The target was a prokaryotic-type class I peptide chain release factors domain-containing protein from Planctomycetota.

Target sequence, possibly a single domain: MTHPARLPIDELLKSCEAQRFRASGPGGQHRNKVETAVRLLHRPTGVVAQASERRSQAQNHEVAVFRLRVSLALSVRSPVAEGSEPLPSDLWRSRSKGGKLAINPSHDDFPCLLAEALDGLASHSFEVPAVAGALGVSNSQLLKLLRHEPRAMEWLNAQRAEAGLPGLR

Starting minibinder: EDEEEKNPEPLTEEERKELKKILKELMEELLDRLDKAEEDEDDEEKKFHYKILNKIDRLDDHFKHHRISKKTFLERAEKIRQLLAQ

Predicted complex (target, then binder):
Amino acid sequence: MTHPARLPIDELLKSCEAQRFRASGPGGQHRNKVETAVRLLHRPTGVVAQASERRSQAQNHEVAVFRLRVSLALSVRSPVAEGSEPLPSDLWRSRSKGGKLAINPSHDDFPCLLAEALDGLASHSFEVPAVAGALGVSNSQLLKLLRHEPRAMEWLNAQRAEAGLPGLR
Amino acid sequence: EDEEEKNPEPLTEEERKELKKILKELMEELLDRLDKAEEDEDDEEKKFHYKILNKIDRLDDHFKHHRISKKTFLERAEKIRQLLAQ
């Protein structure tokens, strides 16, 4: 099964429940009383994401989808099976050359690459050189990808501590 | 600078395949340039090409979200090609 963060967005949304609401708090006052904020629930995993900072519901929906995909990349581990979905994916290869990975962290490919990297780490005992080698990038480039999302580094260091490995900065 | 269009004329399926191929070619050219800049250890050239990556990613984002006409896409793709040719 494809990791939910790596699905086409329209396919992912078939498993999501969307709710609209009015934002409250410091930036979401009564300026617009229409329900423009969006909350997404990914039903199979219970992962939730929301956005309220944009002026239209459509824009908040897009932000919420991106946030949901990042949260899914962080919280869902899909086993990397030998011979079925080997590292690296076609997407990863399309964004890498010479040990470098080219990705804007605001781009819709970022949650896909993050999920691939984190699944790879989980399948390689959280050892960065093994995963970076399998993905065809340098250690520093793999860590740079993770550092775009601080929660990914926090997850990795927690897992490494449980495995008796030193933390990474 | 590169803003989405509000009501762009819809792209046909054939047009989407054509434009997707252009995006792939731009990315391949960029990756070749980044690889050469890394080989030469040219930090300014690397920074320049990362700025071009952001332009390609923004173009791709507008394309994927159906927020760009064919005309505007081709104009921006040509500007990116000119930057890559420097």

All structures and binding outcomes here were computed, not measured in an experiment.

## Round 1: D57->H

D57, on the binder's second helix, formed a salt bridge with target R95 and rested against target H107. D57->H probably impaired binding, according to the prediction.

The variant could not be placed reliably on the target, so its contacts were unknown. Histidine is bulkier than aspartate and usually neutral, which suggests that R95 lost a useful charge partner. The starting design remained the current lead.

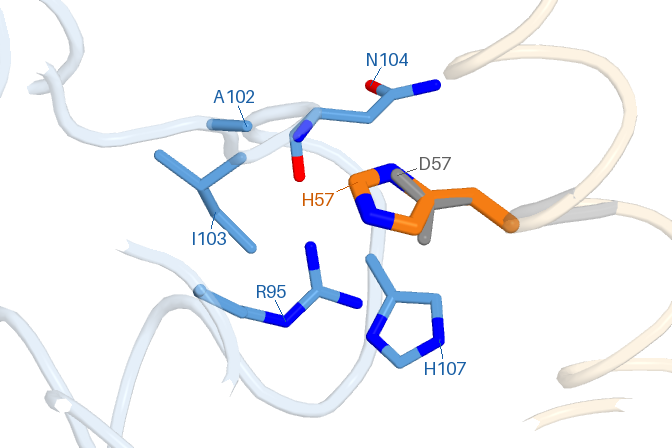
D57->H overlaid on the earlier pose, with the old side chain in gray, the new one in orange, and target residues including R95 and H107 in blue. Throughout, dashed lines are the polar contacts of just the one model drawn; some don't hold up in repeat predictions, and the text doesn't count them.

## Round 2: D57->Y + R67->Y

This pair replaced the aspartate facing target R95 along with R67, a binder loop residue salt-bridged to target E62. Against the target, the variant was predicted to perform worse than the current lead.

No trustworthy pose emerged. Tyrosine can hydrogen bond, but it has no charge to sustain either salt bridge. That was a plausible cause, although this round alone could not divide the cost between the positions.

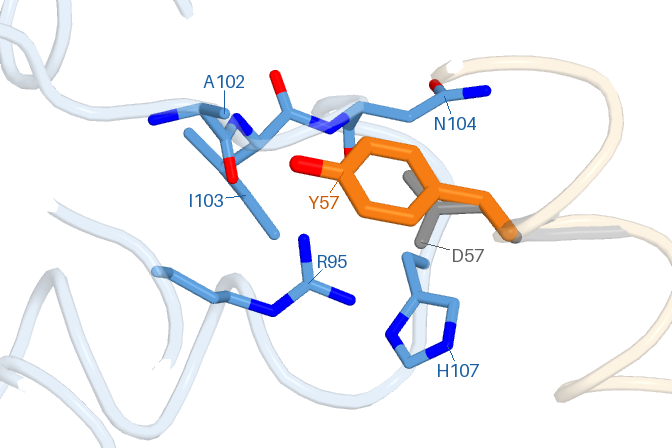
D57->Y overlaid on the earlier pose, near target R95, N104 and H107.

## Round 3: M27->E + D32->Y

On the binder's first helix, M27 only grazed target S94 and R95, while D32 formed a salt bridge with target K97. Predicted affinity after the two changes was about the same, and neither was kept.

Y32 had no stable target contact, but E27 now lay against K97 and paired with its charge, so one acid may have stood in for the other. The pose also shifted. Binder L31 traded target R95 and S96 for K100, binder D35 paired with target K144, binder Y50 met target N104, and binder E38 lost its salt bridge to target K100.

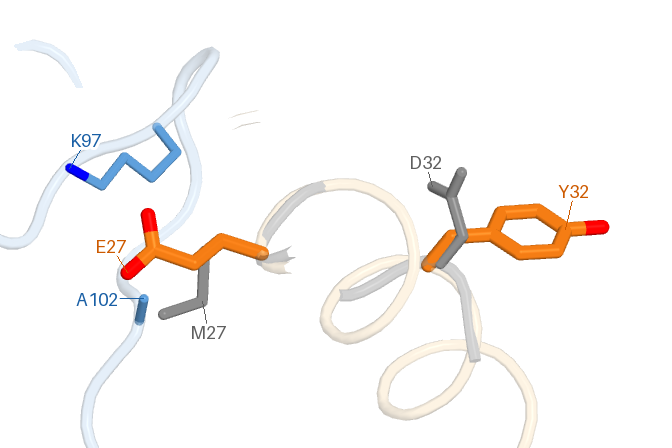
M27->E + D32->Y near target K97 and A102, with the old binder overlaid on the new pose.

## Round 4: D32->R

Here the aspartate paired with target K97 became an arginine, with nothing else altered. The D32->R variant was expected to bind less strongly than the current lead.

Its position on the target was uncertain. The simplest inference is that reversing the charge turned an attraction to the lysine into a repulsion.

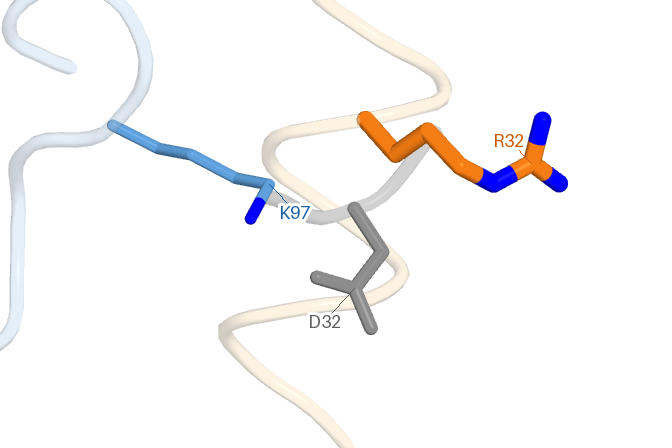
D32->R beside target K97.

## Round 5: D32->E + D57->Q

Both aspartates changed together: D32, the partner of target K97, and D57, the partner of target R95. In the prediction, the combination impaired binding severely.

There was no dependable pose to inspect. Glutamate keeps the charge at 32 but extends it by a carbon, whereas glutamine both lengthens and neutralizes the side chain at 57. Lost charge and altered reach could each have contributed.

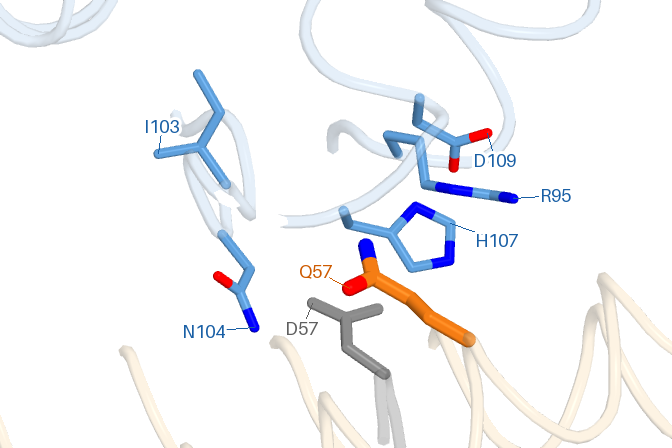
D57->Q among target R95, N104, H107 and D109.

## Round 6: D32->E + D57->W

The aspartate facing target K97 again became glutamate, while the one touching target R95 and H107 became tryptophan. This variant was computed to perform worse against the target than the current lead.

Its contacts could not be established. A large neutral ring seems a poor substitute for a small acid beside arginine, though the glutamate may have carried a cost too.

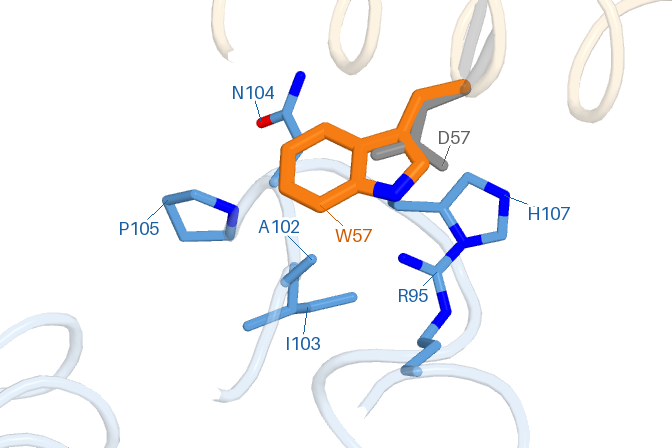
D57->W overlaid on the earlier pose, near target R95, N104, P105 and H107.

## Round 7: E4->Q + D57->T

E4, in a loop near the binder's N-terminus, only brushed target Q59, while D57 held its salt bridge to target R95. Modelled affinity after these changes was reduced.

The variant had no reliable placement. Since E4 made so little contact, position 57 was the likelier cause. Threonine is small, so the common thread among the replacements there appeared to be missing charge more than added bulk.

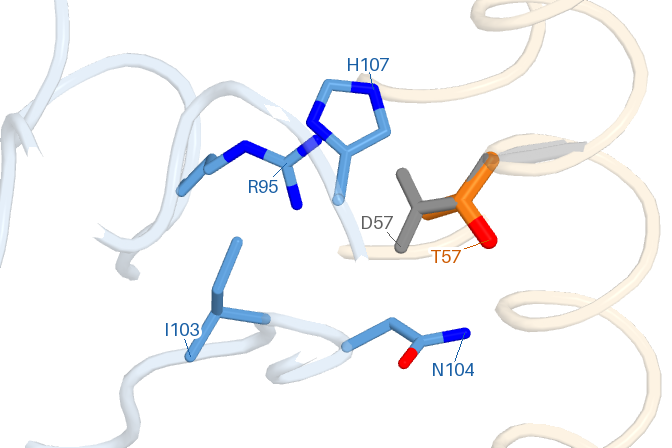
D57->T overlaid on the earlier pose, near target R95, I103, N104 and H107.

## Round 8: E4->Y + R67->N

Two binder loop residues changed: E4, at the fringe of target Q59, and R67, paired with target E62. The variant was predicted to bind about as strongly as the current lead, which stayed in place.

Neither new side chain engaged the target consistently, and the salt bridge from binder E38 to target K100 also disappeared. These loop charge pairs apparently mattered little, as is common for salt bridges exposed to water.

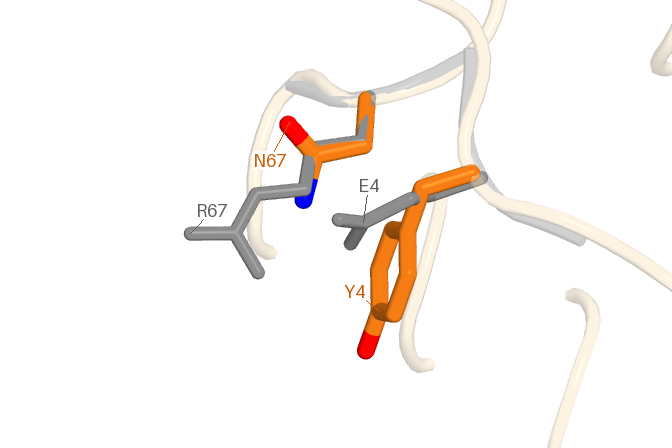
E4->Y + R67->N with the old binder overlaid on the new pose and no target residue close enough to draw.

## Round 9: N54->H + R67->Y

N54, on the binder's second helix, hydrogen bonded to target N104, and R67 paired with target E62. Going by the prediction, replacing both probably made no real difference to binding, and neither change was kept.

H54 and Y67 retained only glancing contact with those partners. Because R67->Y was tolerated here, D57->Y looked like the main liability in round 2.

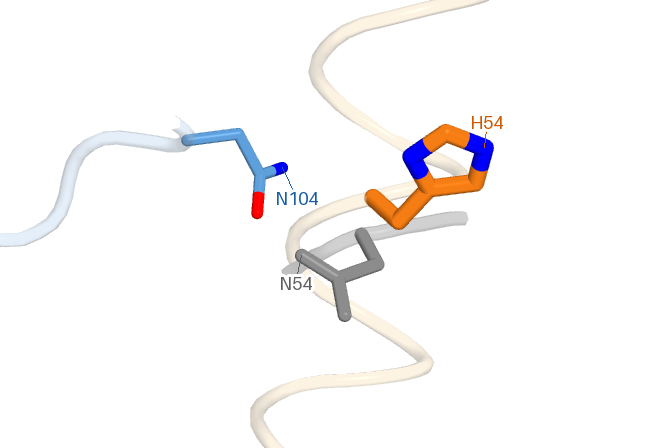
N54->H beside target N104.

## Round 10: L31->Q + D32->Y

L31, on the binder's first helix, nestled against target R95, S96 and K97, next to the salt bridge from D32 to K97. Against the target, the variant was predicted to perform far worse than the current lead.

No convincing pose was found. Leucine can cover the hydrocarbon stems of arginine and lysine, a job that polar glutamine probably did less well. Unlike in round 3, there was also no new acid to make up for D32->Y, so the loss could not be assigned to L31->Q alone.

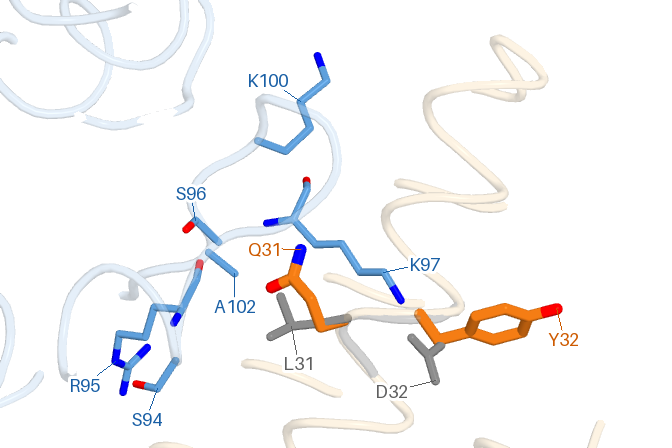
L31->Q + D32->Y overlaid on the earlier pose, near target R95, S96, K97 and K100.

## Round 11: D35->A + D61->S

D35, on the binder's first helix, leaned on target K97 without forming a salt bridge. D61, on the second, sat close to another acid, target D108. Predicted affinity after the changes was greatly improved, and this variant became the current lead.

A35 had no lasting target contact, and S61 only skimmed target H107. With no strong new interaction in sight, relief of the repulsion from D108 was a reasonable explanation. Alanine also favors a helix more than aspartate does and may have steadied the binder. Neither change was tested alone.

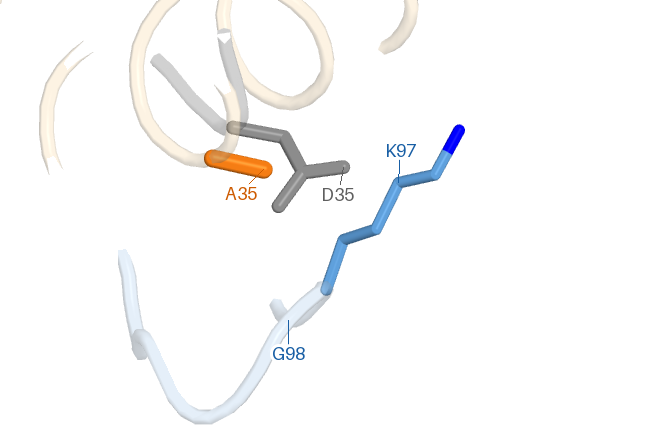
D35->A near target K97 and G98.

## Round 12: K64->R

K64, on the binder's second helix, formed a salt bridge with target D109. The K64->R variant was predicted to bind much more strongly and took over as the current lead.

R64 kept that bridge despite coming near the positive charge of target R95, and binder H65 gained a hydrogen bond to target E62. Arginine's broad, flat charged group may have settled this patch into a better arrangement, at least in this sequence background.

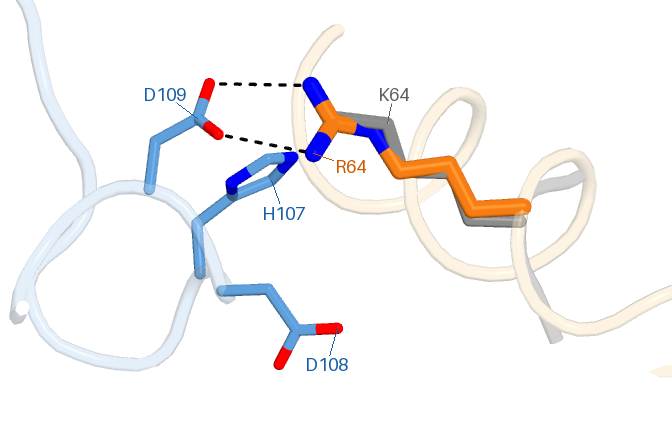
K64->R near target H107, D108 and D109.

## Round 13: E39->D + R64->K

Binder loop residue E39 had no regular target contact, and R64 was paired with target D109 and close to target R95. Shortening the first and reverting the second probably left binding about the same, by the prediction. The current lead kept E39 and R64.

K64 still bridged to D109, while D39 lightly touched target K100. Binder L34 gained packing and a backbone hydrogen bond with K100, and binder A35 met target K97. Binder E38 lost its hold on K100, and binder K46 no longer sat near that like charge. This rearrangement may have offset the reversion, or arginine's advantage may have been less general than round 12 implied.

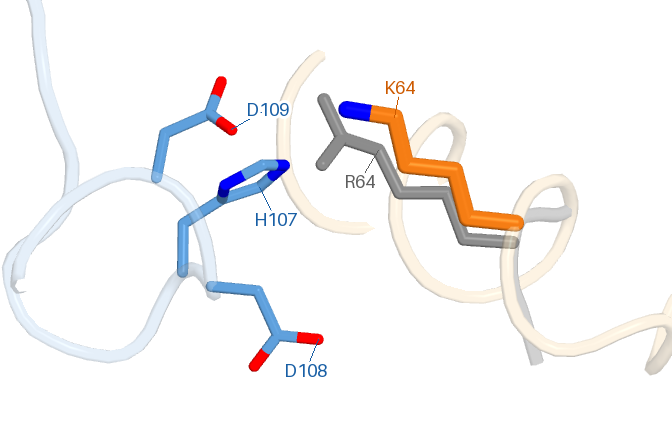
R64->K near target H107, D108 and D109.

## Round 14: D32->W + D57->W

In the current lead, D32 still paired with target K97. D57 bridged to target R95, hydrogen bonded to the backbone of target N104, and lay against N104 and H107. The double tryptophan variant was expected to bind far less strongly.

It could not be positioned with confidence. Removing both acids while adding two bulky rings probably sacrificed charge pairing and fit together.

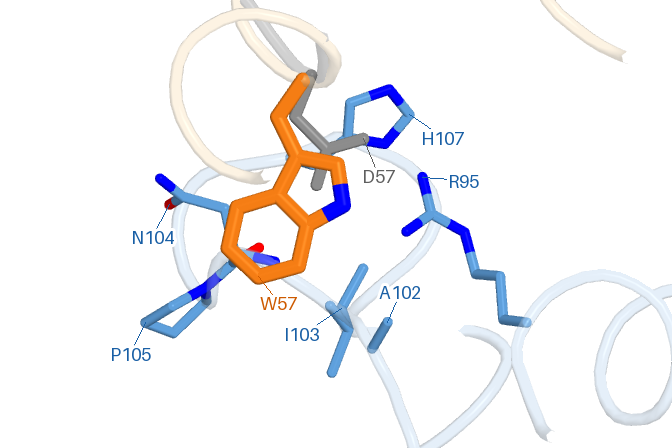
D57->W overlaid on the earlier pose, near target R95, I103, N104 and H107.

## Round 15: E38->D + H65->K

Binder loop residue E38 lay along target K100 and formed a salt bridge with it. H65, on the second helix, hydrogen bonded to target E62 and D108 and also rested on E62. The variant was predicted to perform better against the target than the current lead, and replaced it.

K65 formed a salt bridge with E62, while D38 hardly reached K100. Binder L34 gained packing and a backbone hydrogen bond with K100, binder A35 contacted target K97, and binder K46 was no longer near K100. Similar shifts had accompanied a level result in round 13, which hints that the new charge pair helped, but the two changes were never separated.

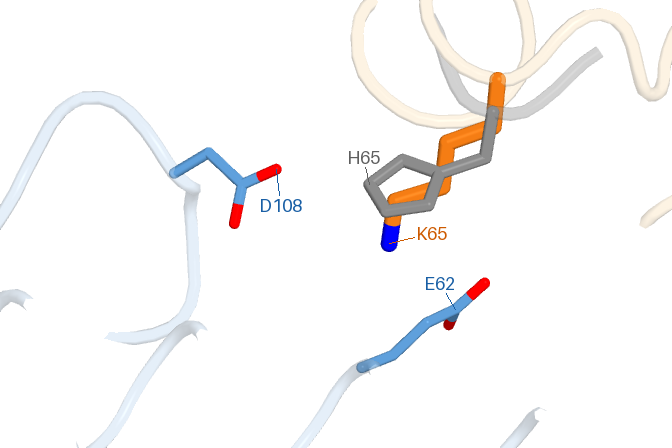
H65->K near target E62 and D108.

## Round 16: A37->E + S61->A

A37, in the binder's loop, made a backbone hydrogen bond to target K100, and S61 was in slight contact with target H107. Computed affinity after these changes was essentially unchanged, so they were not carried forward.

E37 kept the backbone bond and added a salt bridge to K100, while A61 brushed H107 much as serine had. Charge pairing with K100 again seemed to be worth little, and the serine hydroxyl appeared dispensable.

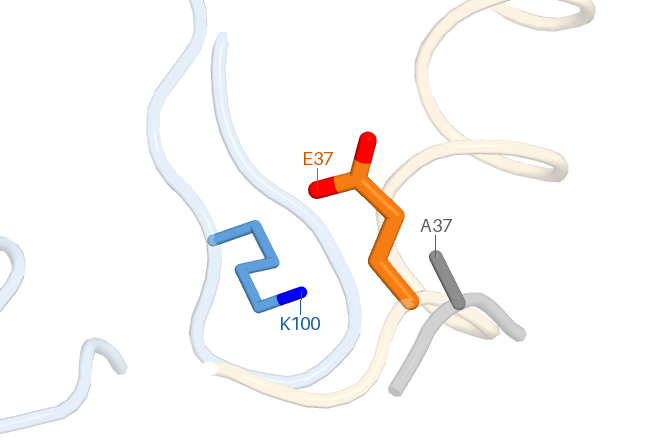
A37->E beside target K100.

## Round 17: Y50->Q

Y50, on the binder's second helix, had no persistent contact with the target. The Y50->Q variant was predicted to bind about as strongly as the current lead and was not adopted.

Q50 did not engage the target either, which probably explains why an aromatic ring and an amide served about equally well.

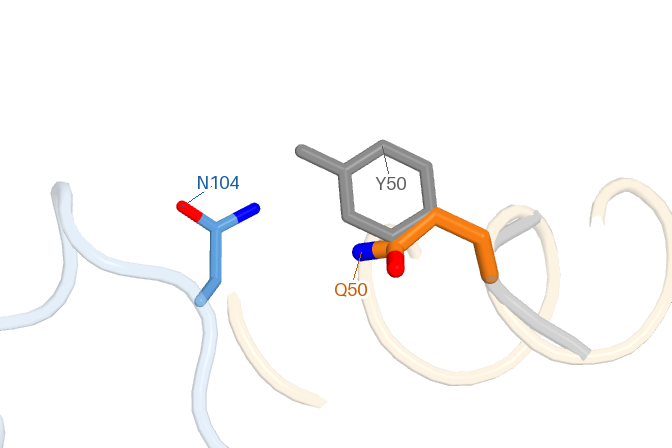
Y50->Q near target N104.

## What the predictions favored

The best design overall came from round 15 and carried D35->A + E38->D + D61->S + K64->R + H65->K. It was predicted to bind far better than the starting design, with a confidently modelled interface.

Final sequence: EDEEEKNPEPLTEEERKELKKILKELMEELLDRLAKADEDEDDEEKKFHYKILNKIDRLDSHFRKHRISKKTFLERAEKIRQLLAQ

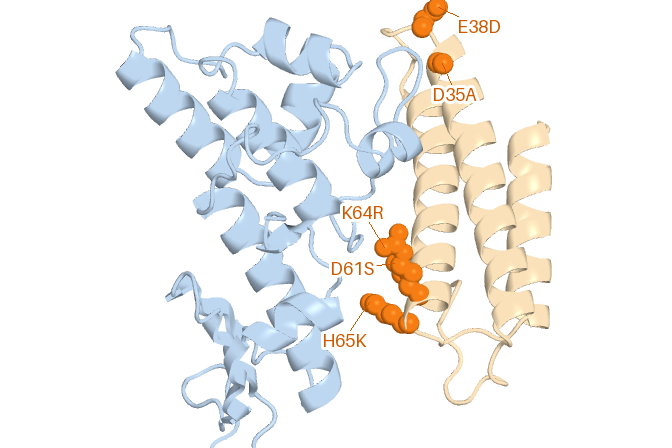
The whole final complex, with the target in pale blue, the binder in pale orange, and side chains that differ from the start as orange spheres.

The predictions favored acids opposite the target's basic R95 and K97. Binder D57 was the clearest case, since every variant that replaced it fared worse. Target K97 appeared to need an acid too, supplied by binder D32 or, in a shifted pose, E27. Binder L31 provided nonpolar packing along target R95 to K97, and binder L53 did so on target A102 and I103, though L31 was never changed alone and L53 never changed at all. Target K100 was held through backbone hydrogen bonds with binder L34 and A37, and a salt bridge to it seemed optional.

Opposite the target's acidic E62, D108 and D109, the favored combination was a small neutral residue at binder position 61, arginine at 64 and lysine at 65, although lysine at 64 held level alongside E39->D. Binder positions 4, 50, 54 and 67 tolerated some substitution. The things to avoid were a neutral or bulky residue at 57, a positive charge at 32, losing L31 and D32 together, and probably an acid at 61 beside target D108.